The target is an ELMO domain-containing protein from Mesangiospermae, the large group of flowering plants, and the sequence shown may be only one domain of it. The binder is a nanobody.

Target: MKESFRRLLFKQDGDRAMWEYPFAVAGINVSFMLIQMLDLYSAKPRCLPGINFVRLLAENEEAFDVLYCIAFEMMDAQWLAMHASYMEFNEVLQVTRTQLQRELSLEDINRIHDLPAYNLLYH
Starting nanobody: QVQLQESGGGLVQAGGSLRLSCAASGNTSSIDFMGWYRQAPGKEREFVAGIAGDKTYYADSVKGRFTISRDNAKNTVYLQMNSLKPEDTAVYYCAAQSFRYFEDYWGQGTQVTVSS

Folding the sequences together gives this model.
């Protein structure tokens, strides 16, 4: 996980030049989107993705960091594919949210590494 | 652009078996996930089984009875459905997803009917 996060950071320096958004601002918005999507401000999540994620976090305390890296890889790929600008940032964020919600709704996920999109961290 | 061609649906008695096939053509190198969904009349579409890389995924309702597999040389995914129940009656849709392009591709669906 730390190696994947570090790789993302160094990769982001090159790819971030294609974003019209500062890396730090993008990271804050991704973190807020994930916390809201998973209902982590509540004492217990009421949505299926949040319920499942709490279980993954109990298995691996770094599960949120891993999910954050996956979300960034998805957004980076989508940003390039759409030729997006800062005007499309919220659209890119929303499609990333939708995909992660679908994966976290799968019943056959027992560890954060079981997410289908985890493969994005190694390619 | 990806096209999905489904086959193998039909009518079968409870306890029987069917094998669904889904062949992908077009820009298949962009596909990260392939799988099956189903929708019974009056119900929401639900996930059945899927495959991404070396990993397979199953809904709890079909685990142990259904097996998903893939032939990478043919870009084809199979769903072996054993011990079929009337509750498995639905239109089965093949789906392919590209995480990098956020594109969902769907087949036209194939009817599976399990009689009691």
């Amino acid at each position: 996980m730390k190696e994947s996060f570090r790789r993302l950071l160094f990769k982001q320096d090159g790819d971030r030049a294609m974003w019209e958004y500062p890396f730090a601002v993008a990271g804050i918005n991704v973190s807020f989107m994930l916390i809201q999507m998973l209902d982590l401000y509540s004492a217990k999540p009421r949505c299926l993705p949040g319920i499942n994620f709490v279980r993954l976090l109990a298995e691996n305390e770094e599960a949120f960091d891993v999910l954050y890296c996956i979300a960034f890889e998805m957004m980076d790929a989508q940003w390039l594919a759409m030729h997006a600008s800062y005007m499309e940032f919220n659209e890119v964020l929303q499609v990333t949210r939708t995909q992660l919600q679908r994966e976290l709704s799968l019943e056959d996920i027992n560890r954060i590494h079981d997410l289908p999109a985890y493969n994005l961290l190694y390619h | 652009q990806v096209q999905l061609q489904e086959s193998g649906g039909g009518l079968v008695q409870a306890g029987g078996s069917l094998r669904l096939s889904c062949a992908a053509s077009g820009n298949t190198s962009s596909i990260d996930f392939m799988g099956w969904y189903r929708q019974a009349p009056g119900k929401e579409r639900e996930f059945v089984a899927g495959i991404a890389g070396d990993k397979t995924y199953y809904a709890d309702s079909v685990k142990g009875r259904f097996t998903i597999s893939r032939d990478n040389a043919k870009n084809t995914v199979y769903l072996q459905m054993n011990s079929l129940k009337p509750e498995d009656t639905a239109v089965y849709y093949c789906a392919a997803q590209s995480f990098r392009y956020f594109e969902d591709y769907w087949g036209q669906g194939t009817q599976v009917t399990v009689s009691s």

Everything here is computed, not measured: the poses come from a structure prediction model, and a design counts as better or worse according to how that model scored its interface. Residues are numbered sequentially along each chain as shown, not by an antibody scheme.

The first design carried Tyr101Pro, in CDR3. It scored below the parent, which here was the starting nanobody. Tyr101 had packed against the target's Ala81, a small nonpolar residue on a helix. With proline there, the model could not settle on a trustworthy pose, so there are no new contacts to read. One plausible reason is the loss of the aromatic ring's nonpolar surface beside Ala81. The parent stayed as it was.

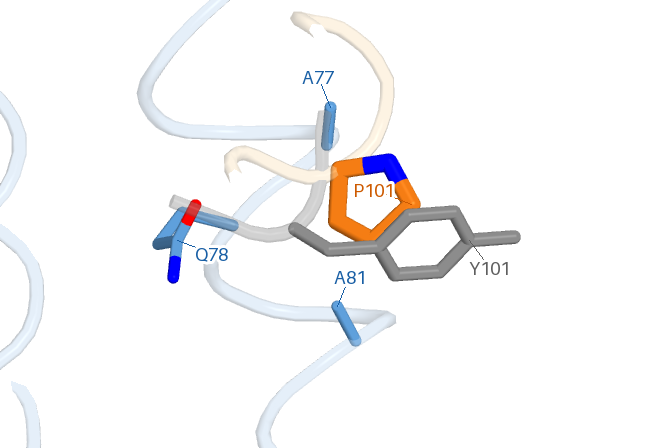
Tyr101Pro, with the old side chain in gray, the new one in orange, and the target's Ala77, Gln78 and Ala81 in blue. In every panel, a dashed line is a polar contact in that particular model; the text counts only contacts that most of the models share.

Phe102Gln, one residue further along CDR3, was tried on the same parent. Predicted affinity fell sharply. Phe102 had been in contact with the target's Met74, Gln78, Val95 and Thr96, a patch that is partly greasy and partly polar. The glutamine variant gave no reliable pose. A polar amide probably could not replace the ring's nonpolar contacts with Met74 and Val95 in this version of the loop. The mutation was dropped.

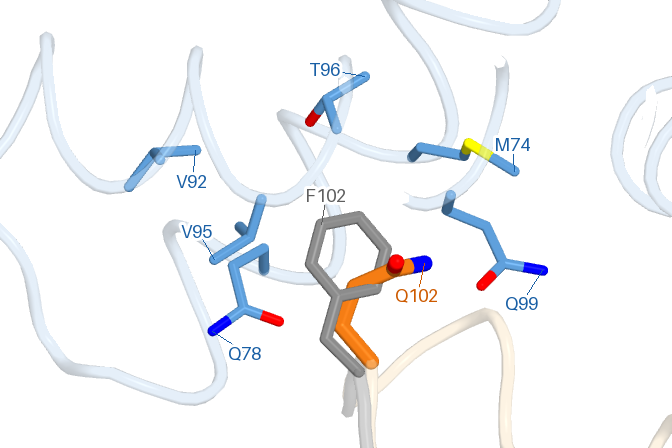
Phe102Gln laid onto the parent's pose, with the target's Met74, Gln78, Val92, Val95, Thr96 and Gln99 drawn.

The next design moved to CDR2 with Ala52Leu, again on the starting nanobody. It was predicted to be strongly harmful. Ala52 made a small nonpolar contact with the target's Pro116, and leucine is nonpolar too, only larger. The model lost confidence in the pose, and the one contact recorded for the alanine does not explain so large a drop. Ala52 was kept.

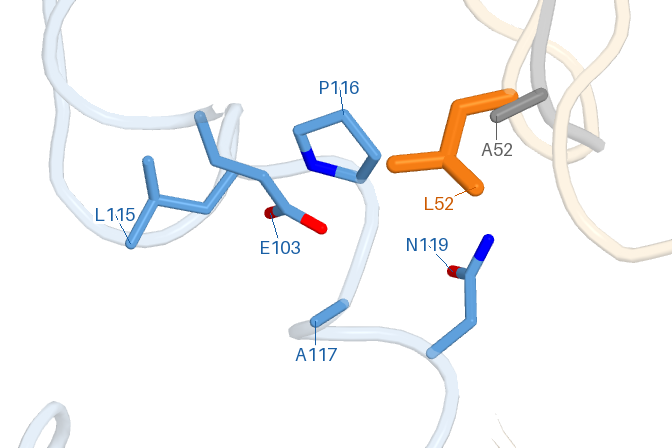
Ala52Leu laid onto the parent's pose, with the target's Glu103, Leu115, Pro116, Ala117 and Asn119 drawn.

Gln97Trp, at the start of CDR3, came next. Predicted affinity rose, and the mutation was carried forward. Gln97 had hydrogen-bonded to the target's Gln99; Trp97 gave that up and packed against Arg102 instead. Phe99 of the binder also lost its packing on Gln99. The likely gain is the broad aromatic surface, which can lie against the long side chain of an arginine and interact favorably with its positive charge.

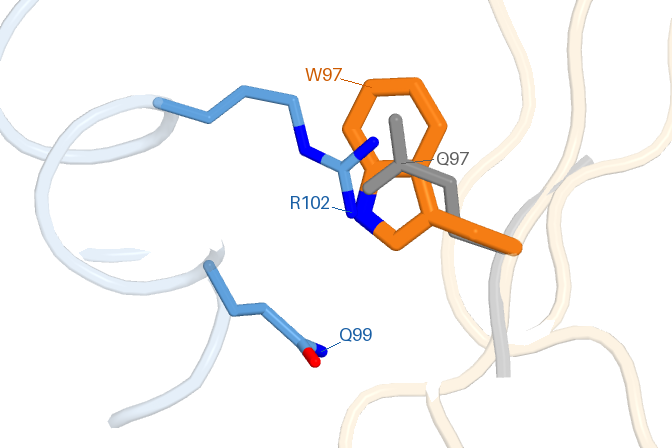
Gln97Trp, with the target's Gln99 and Arg102 drawn.

With Trp97 in the parent, Tyr57Lys was tested in CDR2. It scored far below the parent. Tyr57 had packed on the target's Leu106, Ile109 and Pro116, and its side chain had hydrogen-bonded to the backbone of Asp114. No dependable pose came back for the lysine. A flexible, charged chain is a poor substitute for an aromatic ring among three nonpolar residues, which probably accounts for much of the loss. Tyr57 remained.

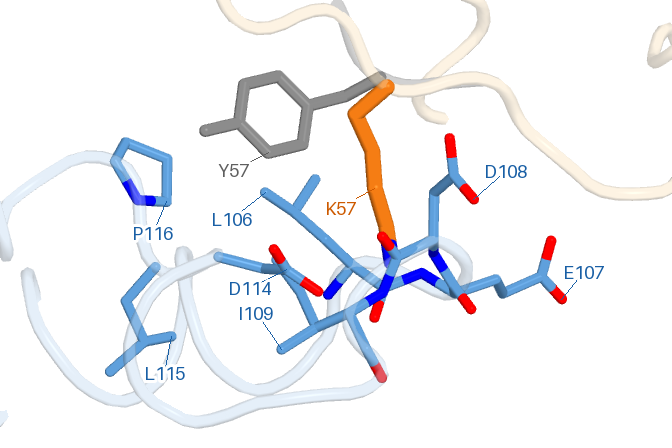
Tyr57Lys laid onto the parent's pose, with the target's Leu106, Glu107, Asp108, Ile109, Asp114, Leu115 and Pro116 drawn.

Trp97Ile returned to the start of CDR3. The mutation was predicted to be very harmful. In the parent, Trp97 packed on the target's Arg102; with isoleucine, the model no longer placed the binder with confidence. Isoleucine is nonpolar but smaller and not aromatic, so the result suggests that greasiness alone is not enough beside Arg102. Trp97 stayed in the parent.

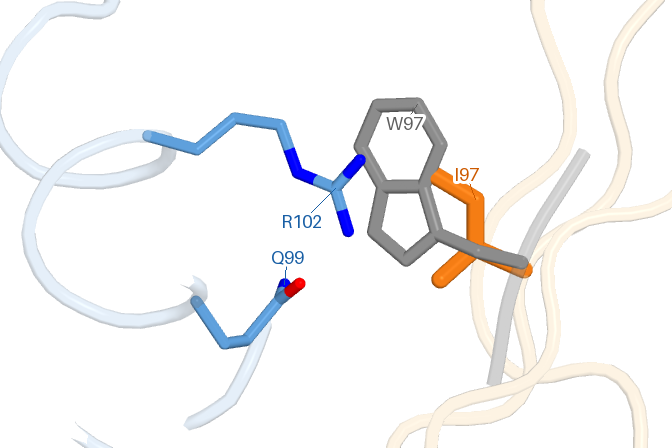
Trp97Ile, with the target's Gln99 and Arg102 drawn.

Tyr101Pro was then tried on the parent that carried Trp97. It scored above the parent and was kept. Where Tyr101 had touched only Ala81 of the target, Pro101 packed on both Gln78 and Ala81. Nearby, Phe102 gained a backbone hydrogen bond to Gln78 and packing on Gln99, and Phe33 picked up Leu106, while Asp60 lost its packing on Glu107. The same mutation had scored worse when residue 97 was glutamine, so its value appears to depend on Trp97. Proline's rigidity may help hold a loop shape that suits the tryptophan, though the contacts cannot prove that.

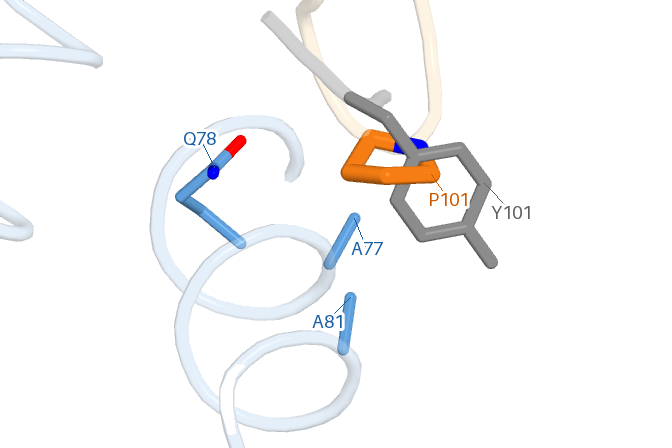
Tyr101Pro in the Trp97 parent, with the target's Ala77, Gln78 and Ala81 drawn.

Phe102Gln was also revisited, now with both Trp97 and Pro101 in place. Predicted affinity rose, and glutamine entered the parent. Phe102 had made a backbone hydrogen bond to the target's Gln78 and packed on Val95, Thr98 and Gln99. Gln102 kept the backbone bond and the packing on Val95 and Gln99, lost Thr98, and added a side-chain hydrogen bond to Gln99. Trp97 now packed on Gln99 as well. Elsewhere the changes were mixed: Lys55 gained packing on Asp114 but lost its bond to the backbone of His113, Asp60 regained Glu107, Phe33 lost Leu106, and Phe99 lost a backbone hydrogen bond to Gln99. In this loop the side chain at 102 faced more polar company, which probably suits an amide better than a ring.

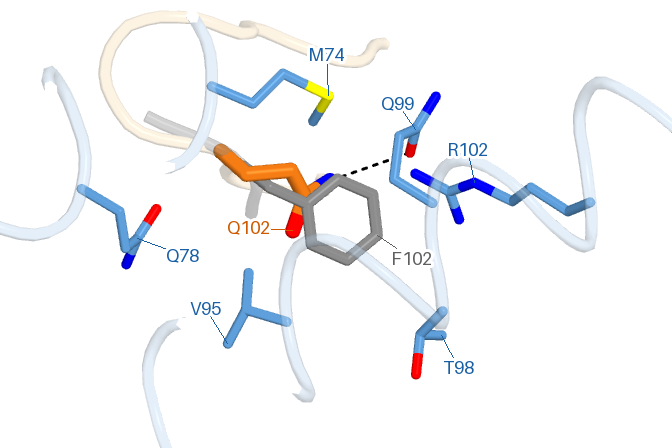
Phe102Gln in the parent with Trp97 and Pro101, with the target's Met74, Gln78, Val95, Thr98, Gln99 and Arg102 drawn.

Tyr57Trp exchanged one aromatic residue for another in CDR2. The score hardly moved, and the parent was retained. Trp57 still packed on the target's Leu106, Ile109 and Pro116, still hydrogen-bonded to the backbone of Asp114, and added packing on Asp108. Lys55 gained a bond to the backbone of His113, but Ala52 lost Pro116 and Arg100 lost its salt bridge with Glu73. Both rings offer a large nonpolar face and a polar group, which fits the near-equal result.

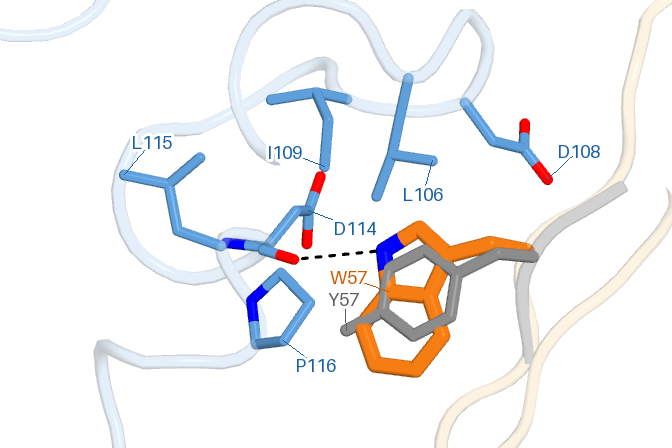
Tyr57Trp, with the target's Leu106, Asp108, Ile109, Asp114, Leu115 and Pro116 drawn.

Gln102Glu put a negative charge where the parent had a neutral amide. This design scored below the parent. Glu102 kept the backbone hydrogen bond to the target's Gln78 and the packing on Val95 and Gln99, but the side-chain hydrogen bond to Gln99 disappeared. A charged group is also costlier to strip of water than an amide, so the loss is unsurprising. Gln102 was kept.

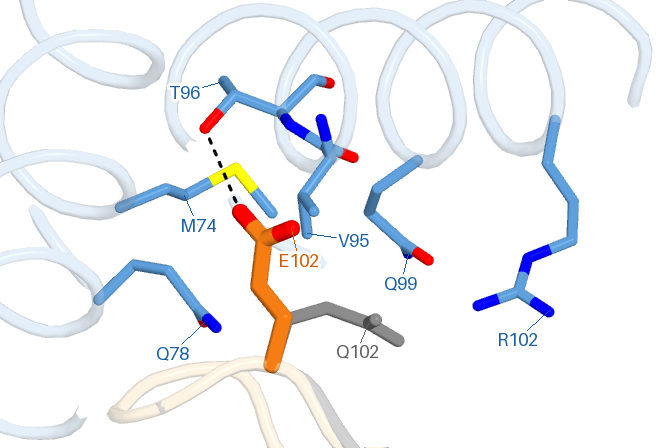
Gln102Glu, with the target's Met74, Gln78, Val95, Thr96, Gln99 and Arg102 drawn.

Phe99Tyr added a hydroxyl in the middle of CDR3. It was predicted to be harmless but no improvement, so Phe99 stayed. The phenylalanine packed on the target's Gln99, Pro116, Ala117 and Leu120. Tyr99 held all four, added packing on Met74 and Glu103, and hydrogen-bonded to Glu103 and to the backbone of Ala117. Against that, Trp97 lost Pro116, and Gln102 traded its contacts with the side chain of Gln99 for hydrogen bonds to Thr96 and the backbone of Met74. The new polar contacts may simply have been offset by those shifts.

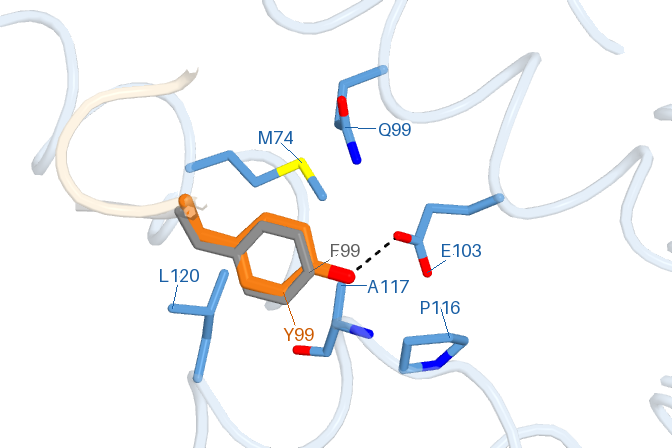
Phe99Tyr, with the target's Met74, Gln99, Glu103, Pro116, Ala117 and Leu120 drawn.

Lys55Gln removed a positive charge from CDR2. The predicted affinity was essentially unchanged, and lysine stayed in the parent. Lys55 formed a salt bridge with the target's Asp114 and packed on it, but also sat close to Arg111, which carries the same charge. Gln55 kept the packing and replaced the salt bridge with a hydrogen bond. Losing the attraction to Asp114 was probably balanced by relief from Arg111.

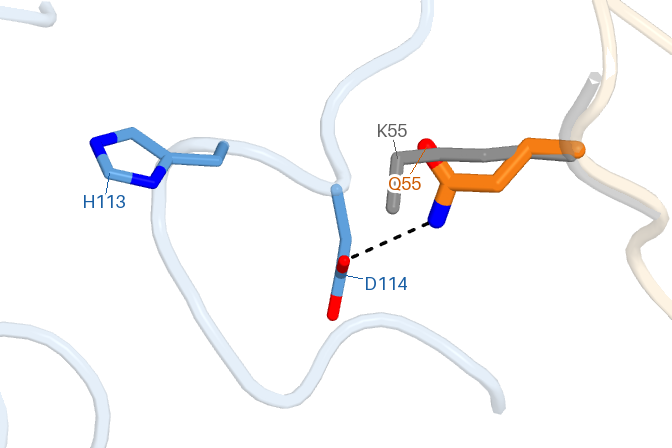
Lys55Gln, with the target's His113 and Asp114 drawn.

Ala52Lys placed a long, charged side chain in CDR2. It scored level with the parent, which was left alone. Like the alanine, Lys52 packed on the target's Pro116, while Arg100 gained packing and a hydrogen bond with His123. Those extra contacts brought no predicted benefit. Since Ala52Leu had been so damaging in the starting nanobody, size alone cannot be the whole story at this position, and the two mutations were tested in different parents.

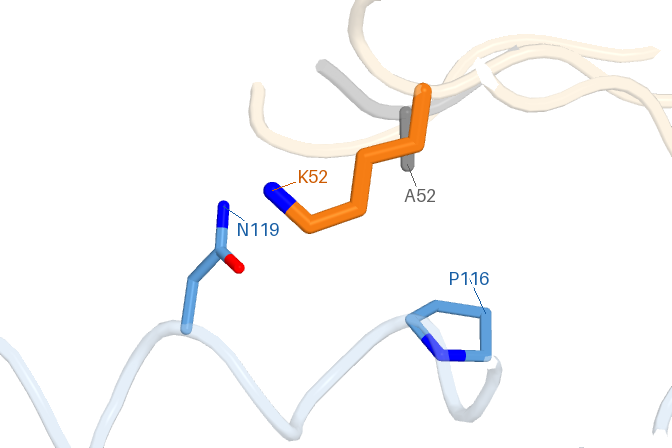
Ala52Lys, with the target's Pro116 and Asn119 drawn.

Phe33Tyr, in CDR1, added a hydroxyl to a ring packed on the target's Pro116. The model saw no real difference, so Phe33 remained. Tyr33 kept that contact and made no new one, consistent with the ring doing the work.

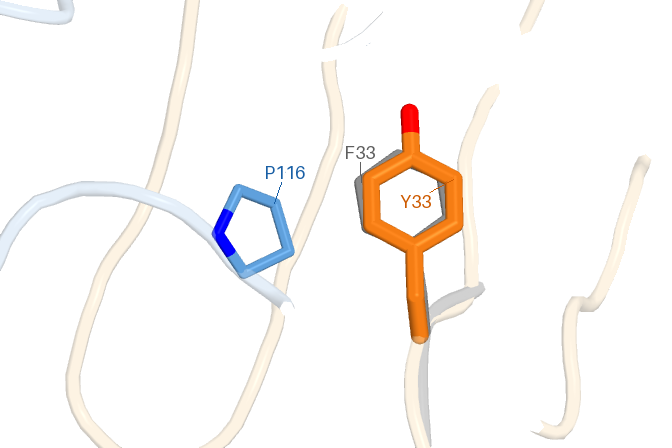
Phe33Tyr, with the target's Pro116 drawn.

Thr56Ser trimmed a methyl group in CDR2. Its score matched the parent's, and threonine was retained. Residue 56 sits at the edge of the interface, with only a glancing approach to the target's Asp108 before and after, so there was little to gain or lose.

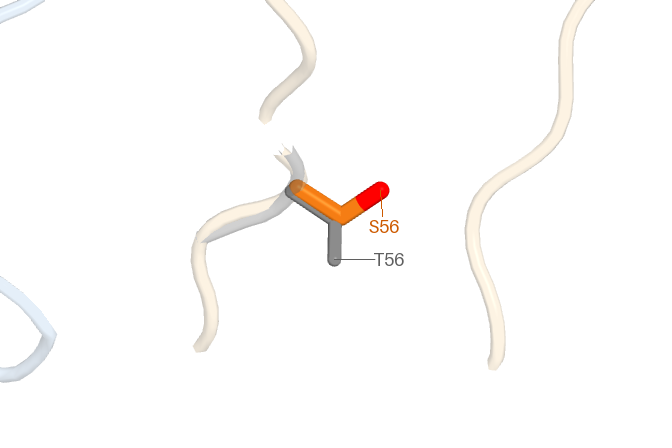
Thr56Ser, where no target residue is close enough to be drawn.

Tyr58Phe removed a hydroxyl from CDR2. It too came out neutral, and the parent was not replaced. The recorded contact is a hydrogen bond from the binder's own backbone to the target's Asp108, which does not rely on the side chain and was still there with Phe58.

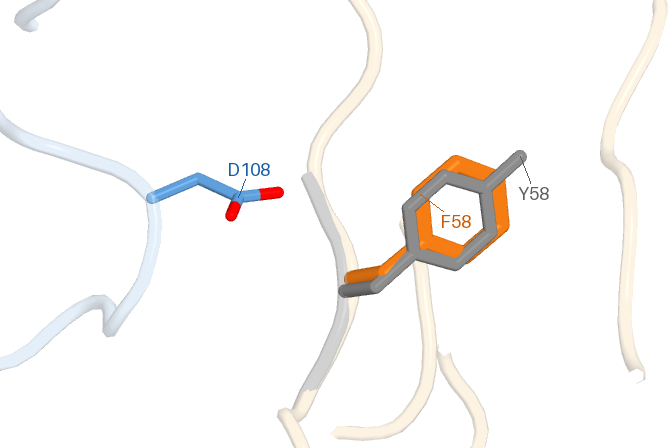
Tyr58Phe, with the target's Asp108 drawn.

The best design overall is therefore the starting nanobody with Gln97Trp + Tyr101Pro + Phe102Gln. It scored far above the start, although the model is only moderately confident in its interface.

Final nanobody: QVQLQESGGGLVQAGGSLRLSCAASGNTSSIDFMGWYRQAPGKEREFVAGIAGDKTYYADSVKGRFTISRDNAKNTVYLQMNSLKPEDTAVYYCAAWSFRPQEDYWGQGTQVTVSS

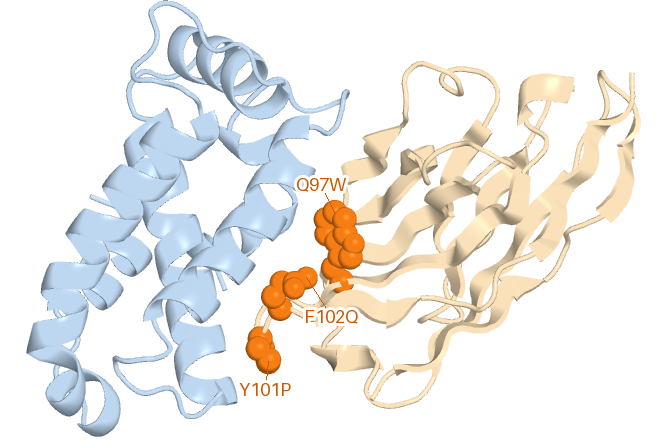
The whole final complex, with the target in pale blue, the binder in pale orange, and the side chains that differ from the start as orange spheres.

For this target, the predictions favor a CDR3 that lies along the helices and a CDR2 that covers the loop around Leu106 to Pro116. Position 97 wants a large aromatic residue beside Arg102 and Gln99: tryptophan beat glutamine, and isoleucine did badly. Proline at 101 is favored only alongside Trp97. Position 102 is best as a neutral, polar glutamine once Trp97 and Pro101 are both present; which of them makes it acceptable was not separated, and glutamate is best avoided there. Position 57 needs an aromatic side chain, tyrosine or tryptophan, against Leu106, Ile109 and Pro116, and not lysine. Aromatic rings also serve at 33 and 99, with or without a hydroxyl. Position 55 can be lysine or glutamine facing Asp114. At 52, alanine is the safe choice; lysine was tolerated, but leucine is a risk for reasons the contacts do not reveal. Positions 56 and 58 accept small changes and offer little leverage. Arg100 with Glu73, Lys63 with Asp108, and Asp104 with Arg102 form charge pairs in the final model, but none of those binder residues was mutated, so their importance remains open.